Mutating a minibinder against a bacterial DUF5615 protein

The target is a DUF5615 domain-containing protein from bacteria.

Target sequence: MLPPLVADIDIAVSVIQFLRAQGVDVVAGREESWNRYEDRDILREAYAMNRFVLTHDSDFGTLAVHEGQTITGIIHLRPGNRPSSEVIANLQVLLNTEIDWTPPLIVVCESGKPPRLRRLTAIDI

Starting sequence of the 65-residue minibinder: MPLTIREVNRLARERGEDLDIRFMVAPDGSTYMLIELLRSGEKFAYRRLPSGEYVRVSVSELPPQ

The predicted pose of the binder on its target:
């Protein structure tokens, strides 16, 4: 089961509906007043809620890894610009993979490949 | 004694090293996991048993990428 999510505004409605039908707890940025939020703001909000950010945008990973922004986690779905059925198929692979979701964690879910994880070990207090 | 995945996670936390974790599937359907400590470059390889448990294997046993 996936952890509770914040879906970035680039995540399609049909993908959000699929996840909710699977029992995943999703806060959708497109249903919030977040269409003017920067990626940092989305990560900050998600961290306050102890939620992973679900996104097609690589910039979230860059903020966490390169700039050291504190996160609960990121699920980076690649590629973007694909039919929702393809994105859903990639998510089904992720749902069927046994993963230790202990924060902080970055998961890259790329079409046609097993997931790749980066576990961040920086001490957060 | 070979390090378990839990012990590798603890080691990474103690050292402040991020982990890279990759899953690989062999042609026979066997699942493997490779863990790399990103500061030191140390690698730990595991094969997934039918029980769902992982046992440590040599990095040379991993399927080709």
């Amino acid at each position: 089961m996936l952890p509770p999510l914040v879906a970035d505004i680039d995540i399609a409605v049909s993908v959000i509906q699929f996840l909710r039908a699977q029992g995943v707890d999703v806060v959708a940025g497109r249903e919030e007043s977040w269409n003017r939020y920067e990626d940092r703001d989305i990560l900050r909000e998600a961290y306050a809620m102890n939620r992973f950010v679900l996104t097609h945008d690589s910039d979230f990973g860059t903020l966490a890894v390169h700039e050291g922004q504190t996160i609960t986690g990121i699920i980076h779905l690649r590629p973007g610009n694909r039919p929702s059925s393809e994105v859903i198929a990639n998510l089904q692979v992720l749902l069927n993979t046994e993963i230790d979701w202990t924060p902080p964690l970055i998961v890259v879910c790329e079409s046609g490949k097993p997931p790749r994880l980066r576990r961040l070990t920086a001490i957060d207090i | 004694m070979p390090l378990t995945i839990r012990e590798v996670n603890r080691l990474a936390r103690e050292r402040g090293e991020d982990l890279d974790i990759r899953f690989m599937v062999a042609p026979d359907g066997s699942t493997y996991m490779l863990i790399e400590l990103l500061r030191s470059g140390e690698k730990f390889a595991y094969r997934r048993l039918p029980s769902g448990e992982y046992v440590r294997v040599s990095v040379s046993e991993l399927p080709p990428q």

No experiments stand behind what follows: structures and binding outcomes alike are computed predictions.

The first trial makes the mutation D18->E in the starting design. Under it, predicted binding is far worse. In a binder loop, D18 forms a salt bridge with target R118, rests against L120 and hydrogen-bonds with T121. Glutamate keeps the charge but adds a methylene, and the complex can no longer be modelled with confidence, so charge alone seems insufficient.

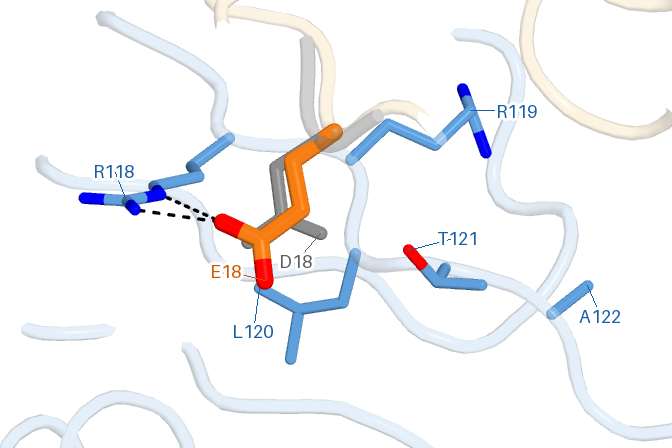
D18->E beside target R118, L120 and T121, with the old side chain gray, the new one orange and target residues blue. Each close-up shows one of several predicted models, with close polar atoms joined by dashes; some don't hold up in repeat predictions, and the text doesn't count them.

Next is F23->Y. Versus the starting design, this variant is probably about as good a binder. F23, on the binder's first strand, lies against target L117. Tyrosine keeps that contact and also reaches target T97, with no evident benefit, so phenylalanine stays.

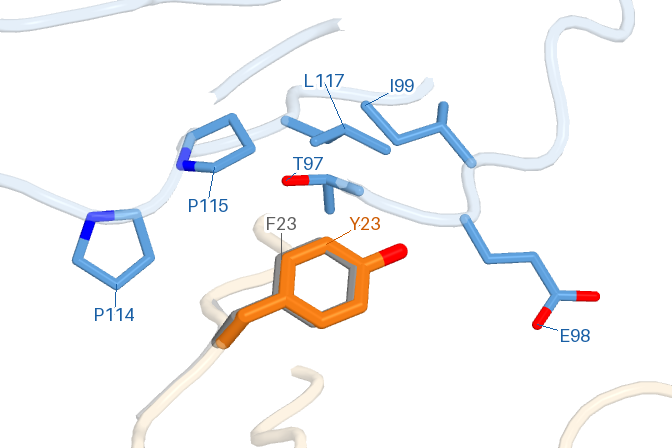
F23->Y near target T97 and L117.

Put simply, D18->S is predicted to make the binder stick far less tightly. No reliable bound arrangement emerges. Serine is shorter than aspartate and uncharged, so it probably cannot reproduce the links to target R118 and T121.

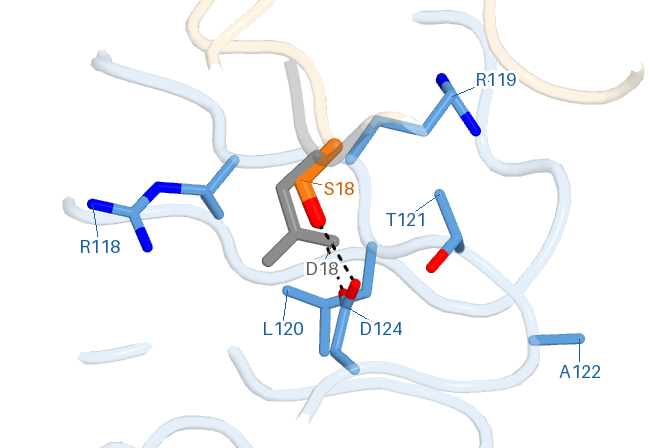
D18->S near target R118, L120 and T121.

Relative to the starting design, G16->S greatly weakens the predicted association. Binder G16 only grazes target T121, yet with serine the binder's placement becomes uncertain. Glycine allows backbone angles that other residues resist, and this loop may depend on that freedom.

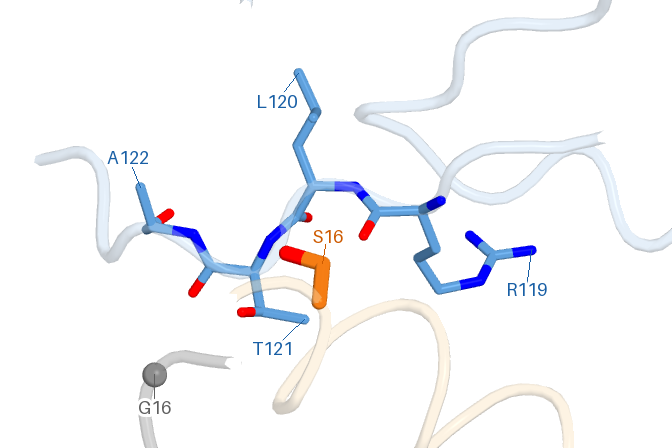
G16->S laid onto the earlier design's pose, near target L120 and T121.

If I21->V goes ahead, the starting design is expected to remain much the better binder. Both residues pair backbone to backbone with target L117 and press against it, so the contacts do not explain the drop. Valine, one carbon smaller, may fill the space less completely.

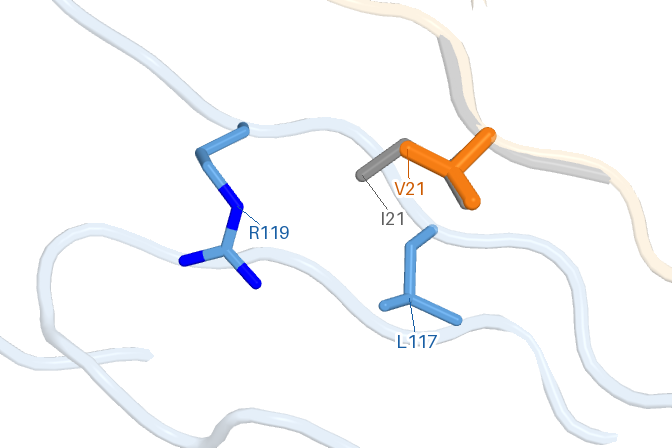
I21->V near target L117 and R119.

Under F23->Q, predicted binding is far worse. The binder gives up the ring that sits against target L117 and has no dependable docking position. Since tyrosine is tolerated and glutamine is not, this spot appears to favor a large, mostly nonpolar surface.

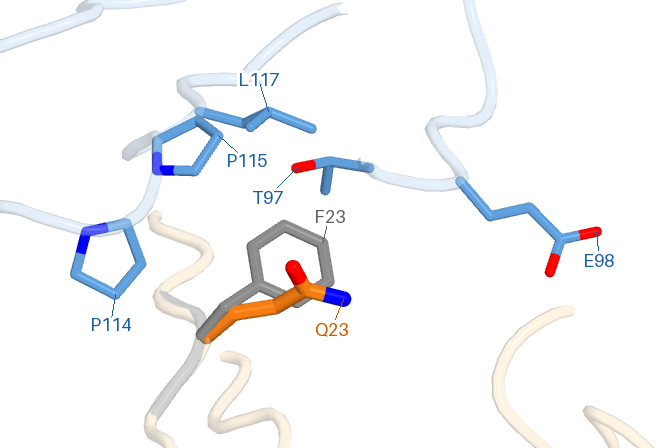
F23->Q laid onto the earlier design's pose, near target T97 and L117.

Versus the starting design, the R48->H variant is probably a similarly good binder. R48, on the binder's third strand, forms a salt bridge with target E98, whereas histidine only brushes that residue. The bridge therefore looks dispensable with histidine here, but nothing is gained and arginine stays.

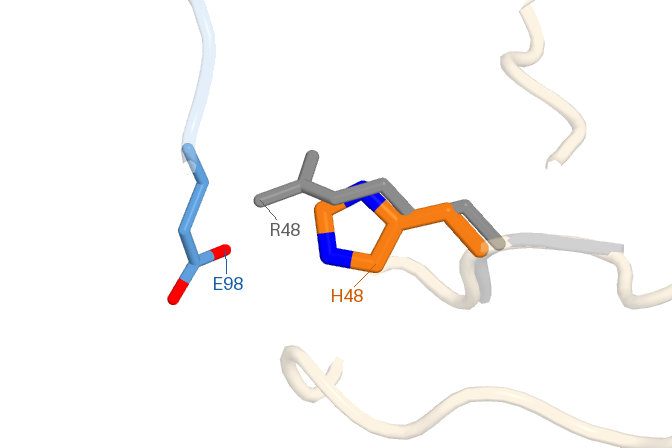
R48->H beside target E98.

D18->N is predicted to make the binder stick less tightly. Asparagine still touches target L120 and hydrogen-bonds with T121, but cannot form the salt bridge to R118, which binder D20 takes up. It costs less than glutamate or serine, suggesting that aspartate's shape matters as well as its charge.

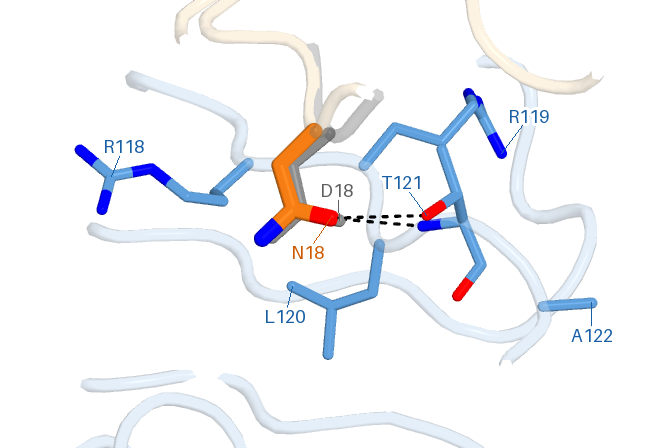
D18->N near target R118, L120 and T121.

Relative to the starting design, D18->Q greatly weakens the predicted association. Glutamine meets target L120 and hydrogen-bonds to R118, but the salt bridge goes, as do the bonds to T121 from both this position and binder E17. As with glutamate, the extra length probably fits the loop poorly.

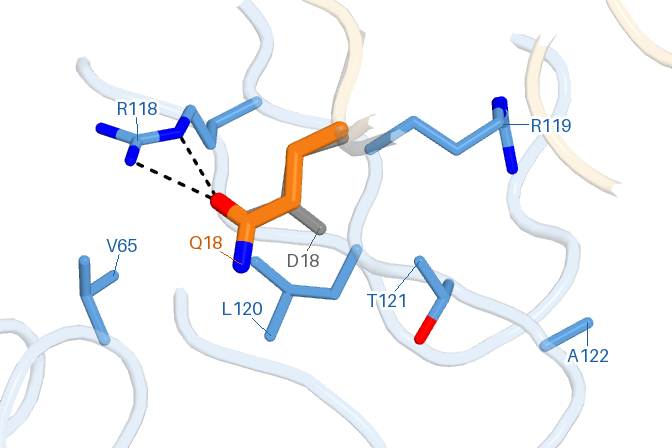
D18->Q near target R118, L120 and T121.

If L19->I goes ahead, the starting design should remain the better binder in the predictions. On the binder's first strand, both residues pair with the backbone of target R119 and lean on that arginine. The contacts offer no explanation, though branching closer to the backbone may alter the fit.

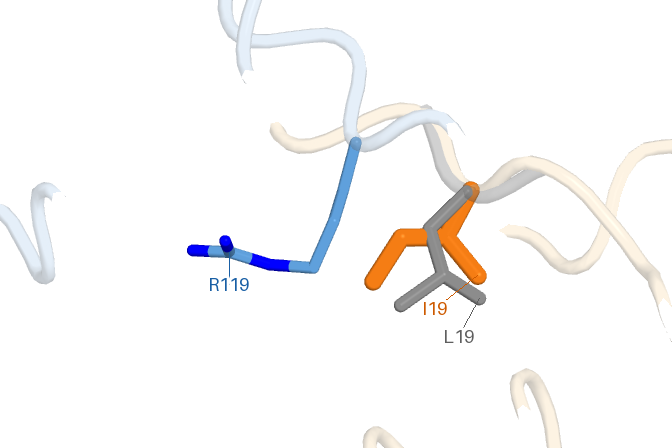
L19->I beside target R119.

Under R48->V, predicted binding is worse. Short, nonpolar valine loses the salt bridge to target E98 and makes no lasting contact in its place. Histidine also lacks the bridge, so the difference may lie in keeping some presence near E98.

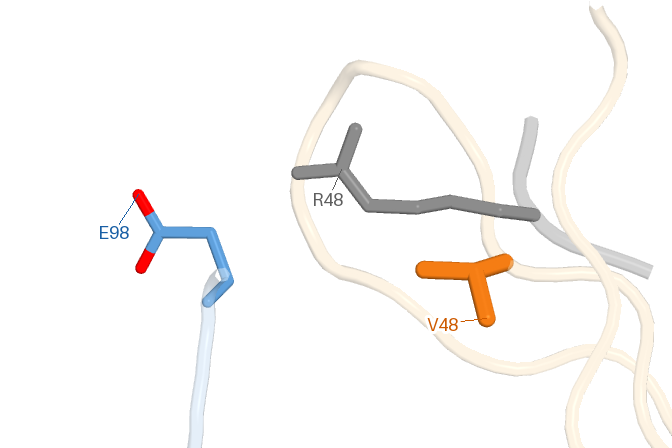
R48->V near target E98.

Versus the starting design, the L19->H variant is probably a far stronger binder. Histidine keeps leucine's backbone pairing and contact with target R119, and the changes appear elsewhere. The binder's helix now engages: I5 meets target E98, N9 meets D100, and R13 forms a salt bridge with D100. Meanwhile, binder E17 loses its hydrogen bond to target T121, and binder D18 and D20 lose their salt bridges to target R118 and R116, respectively. The flat, polar ring may let the binder settle with its helix closer to the target, a trade that seems to outweigh those losses. L19->H is carried forward as the best design so far.

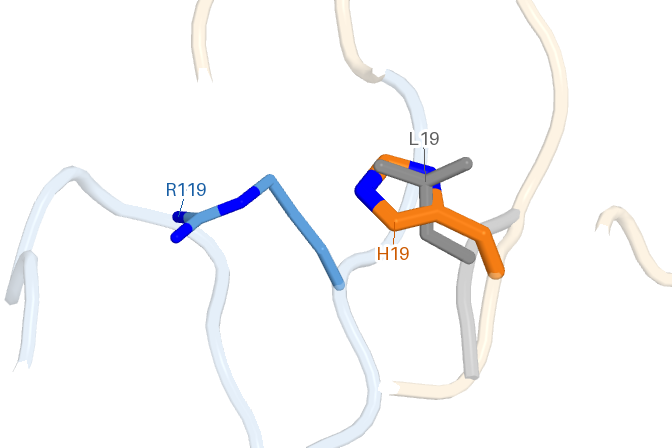
L19->H beside target R119.

On this background, R48->Q is predicted to make the binder stick less tightly. Like valine, glutamine drops the salt bridge to target E98 and holds no steady contact. A new hydrogen bond from binder N9 to target D100 apparently does not compensate, and polarity alone seems inadequate at position 48.

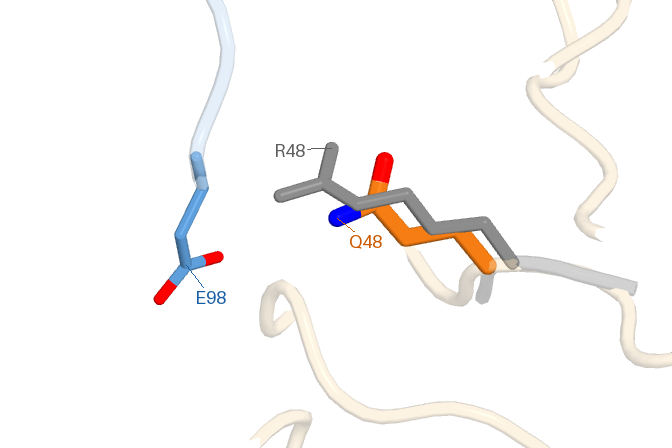
R48->Q near target E98.

Relative to the best design so far, R6->H strengthens the predicted association. R6, on the binder's helix, hardly reaches target D100 despite their opposite charges. Histidine nestles against D100 and hydrogen-bonds to it, probably because the compact ring places a donor at a better distance than long, flexible arginine does. The best design so far now carries L19->H + R6->H.

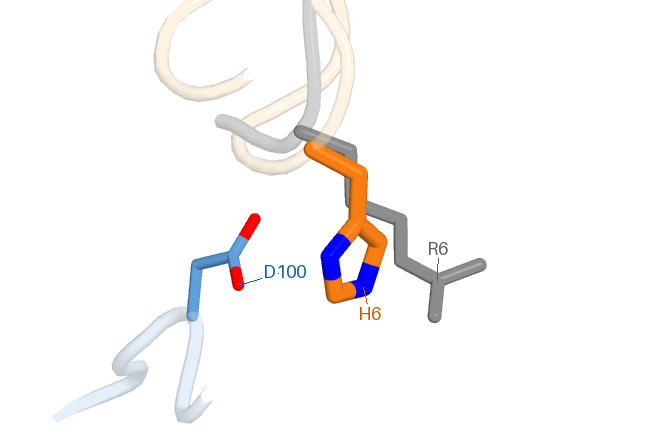
R6->H beside target D100.

If R22->H goes ahead, the best design so far is expected to be roughly matched as a binder. R22, on the binder's first strand, puts a positive charge close to target R116. Histidine replaces that apparent repulsion with a close contact, yet brings no clear gain, so arginine stays.

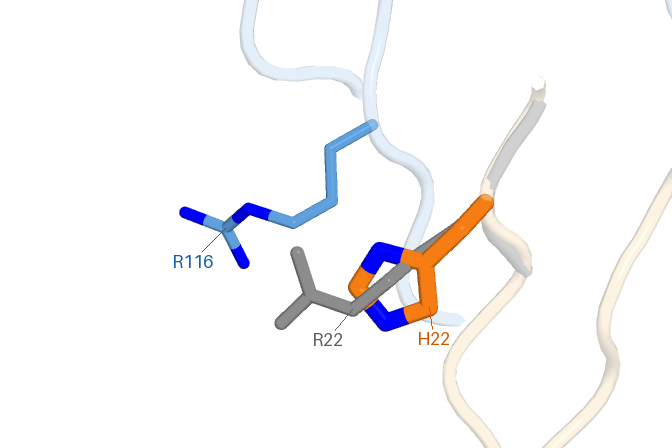
R22->H beside target R116.

Under L38->A, predicted binding is far worse. From a binder loop, L38 lies against target R118, which alanine scarcely reaches. Binder N9 gains a hydrogen bond to target D100 and binder D18 regains its salt bridge to R118, without rescuing the variant. Arginine has a hydrocarbon stem and a flat tip, and covering these with leucine seems valuable.

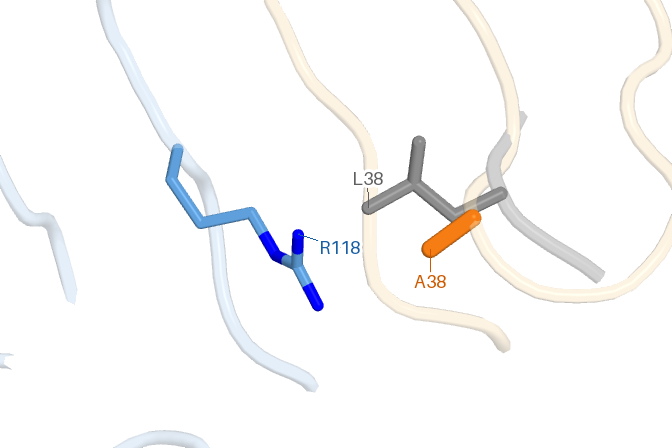
L38->A beside target R118.

Versus the best design so far, the R22->E variant is probably the weaker binder. Reversing the charge might seem to invite a salt bridge with target R116, but glutamate makes only glancing contact. Together with the histidine result, this suggests that repulsion is not limiting here, and that a side chain reaching R116 matters more.

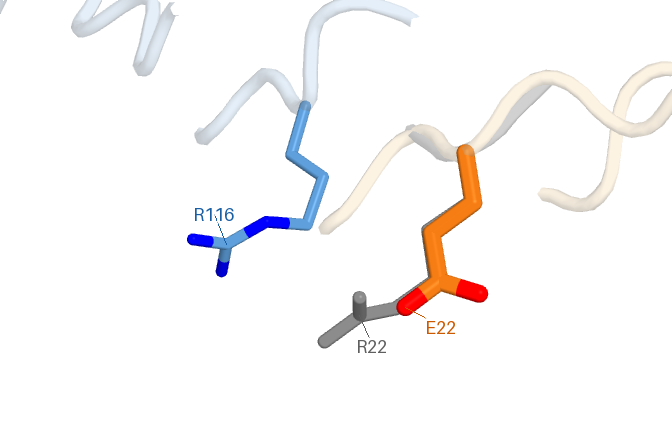
R22->E near target R116.

The best design overall carries L19->H + R6->H. It is predicted to bind far better than the starting design, and its interface is modelled with confidence.

Final sequence: MPLTIHEVNRLARERGEDHDIRFMVAPDGSTYMLIELLRSGEKFAYRRLPSGEYVRVSVSELPPQ

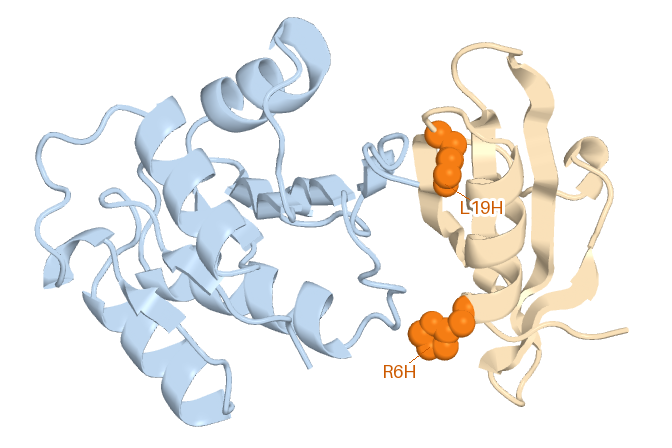
The final complex, with the target pale blue, the binder pale orange and the side chains changed by L19->H + R6->H as orange spheres.

The predictions favor a binder that pairs a strand with the target's R116 to R119 strand, through backbone hydrogen bonds from binder positions 19 and 21 to target R119 and L117. Histidine is preferred at 19, over leucine or isoleucine. Target L117 calls for ample nonpolar cover, with isoleucine at binder position 21 and phenylalanine or tyrosine at 23. Target R118 is served by the bulk of binder L38 and a salt bridge from binder D20. In the loop leading into the binder's strand, the predictions favor glycine at 16 and aspartate at 18, which fits against target L120 and T121.

They also favor a helix laid along the target's E98 to T102 loop. Binder I5 covers target E98 and I99, while binder H6, N9 and R13 gather around target D100, with H6 supplying a hydrogen bond and R13 a salt bridge. Arginine or histidine suits binder position 48, near target E98, and position 22, near target R116.

The changes to avoid, by these predictions, are shrinking the nonpolar side chains at binder positions 21 and 38, losing the ring at 23, replacing G16 or D18, and putting valine or glutamine at 48. Nor is an opposite charge enough by itself, as glutamate at 22 illustrates: the side chain also has to reach its partner and fit.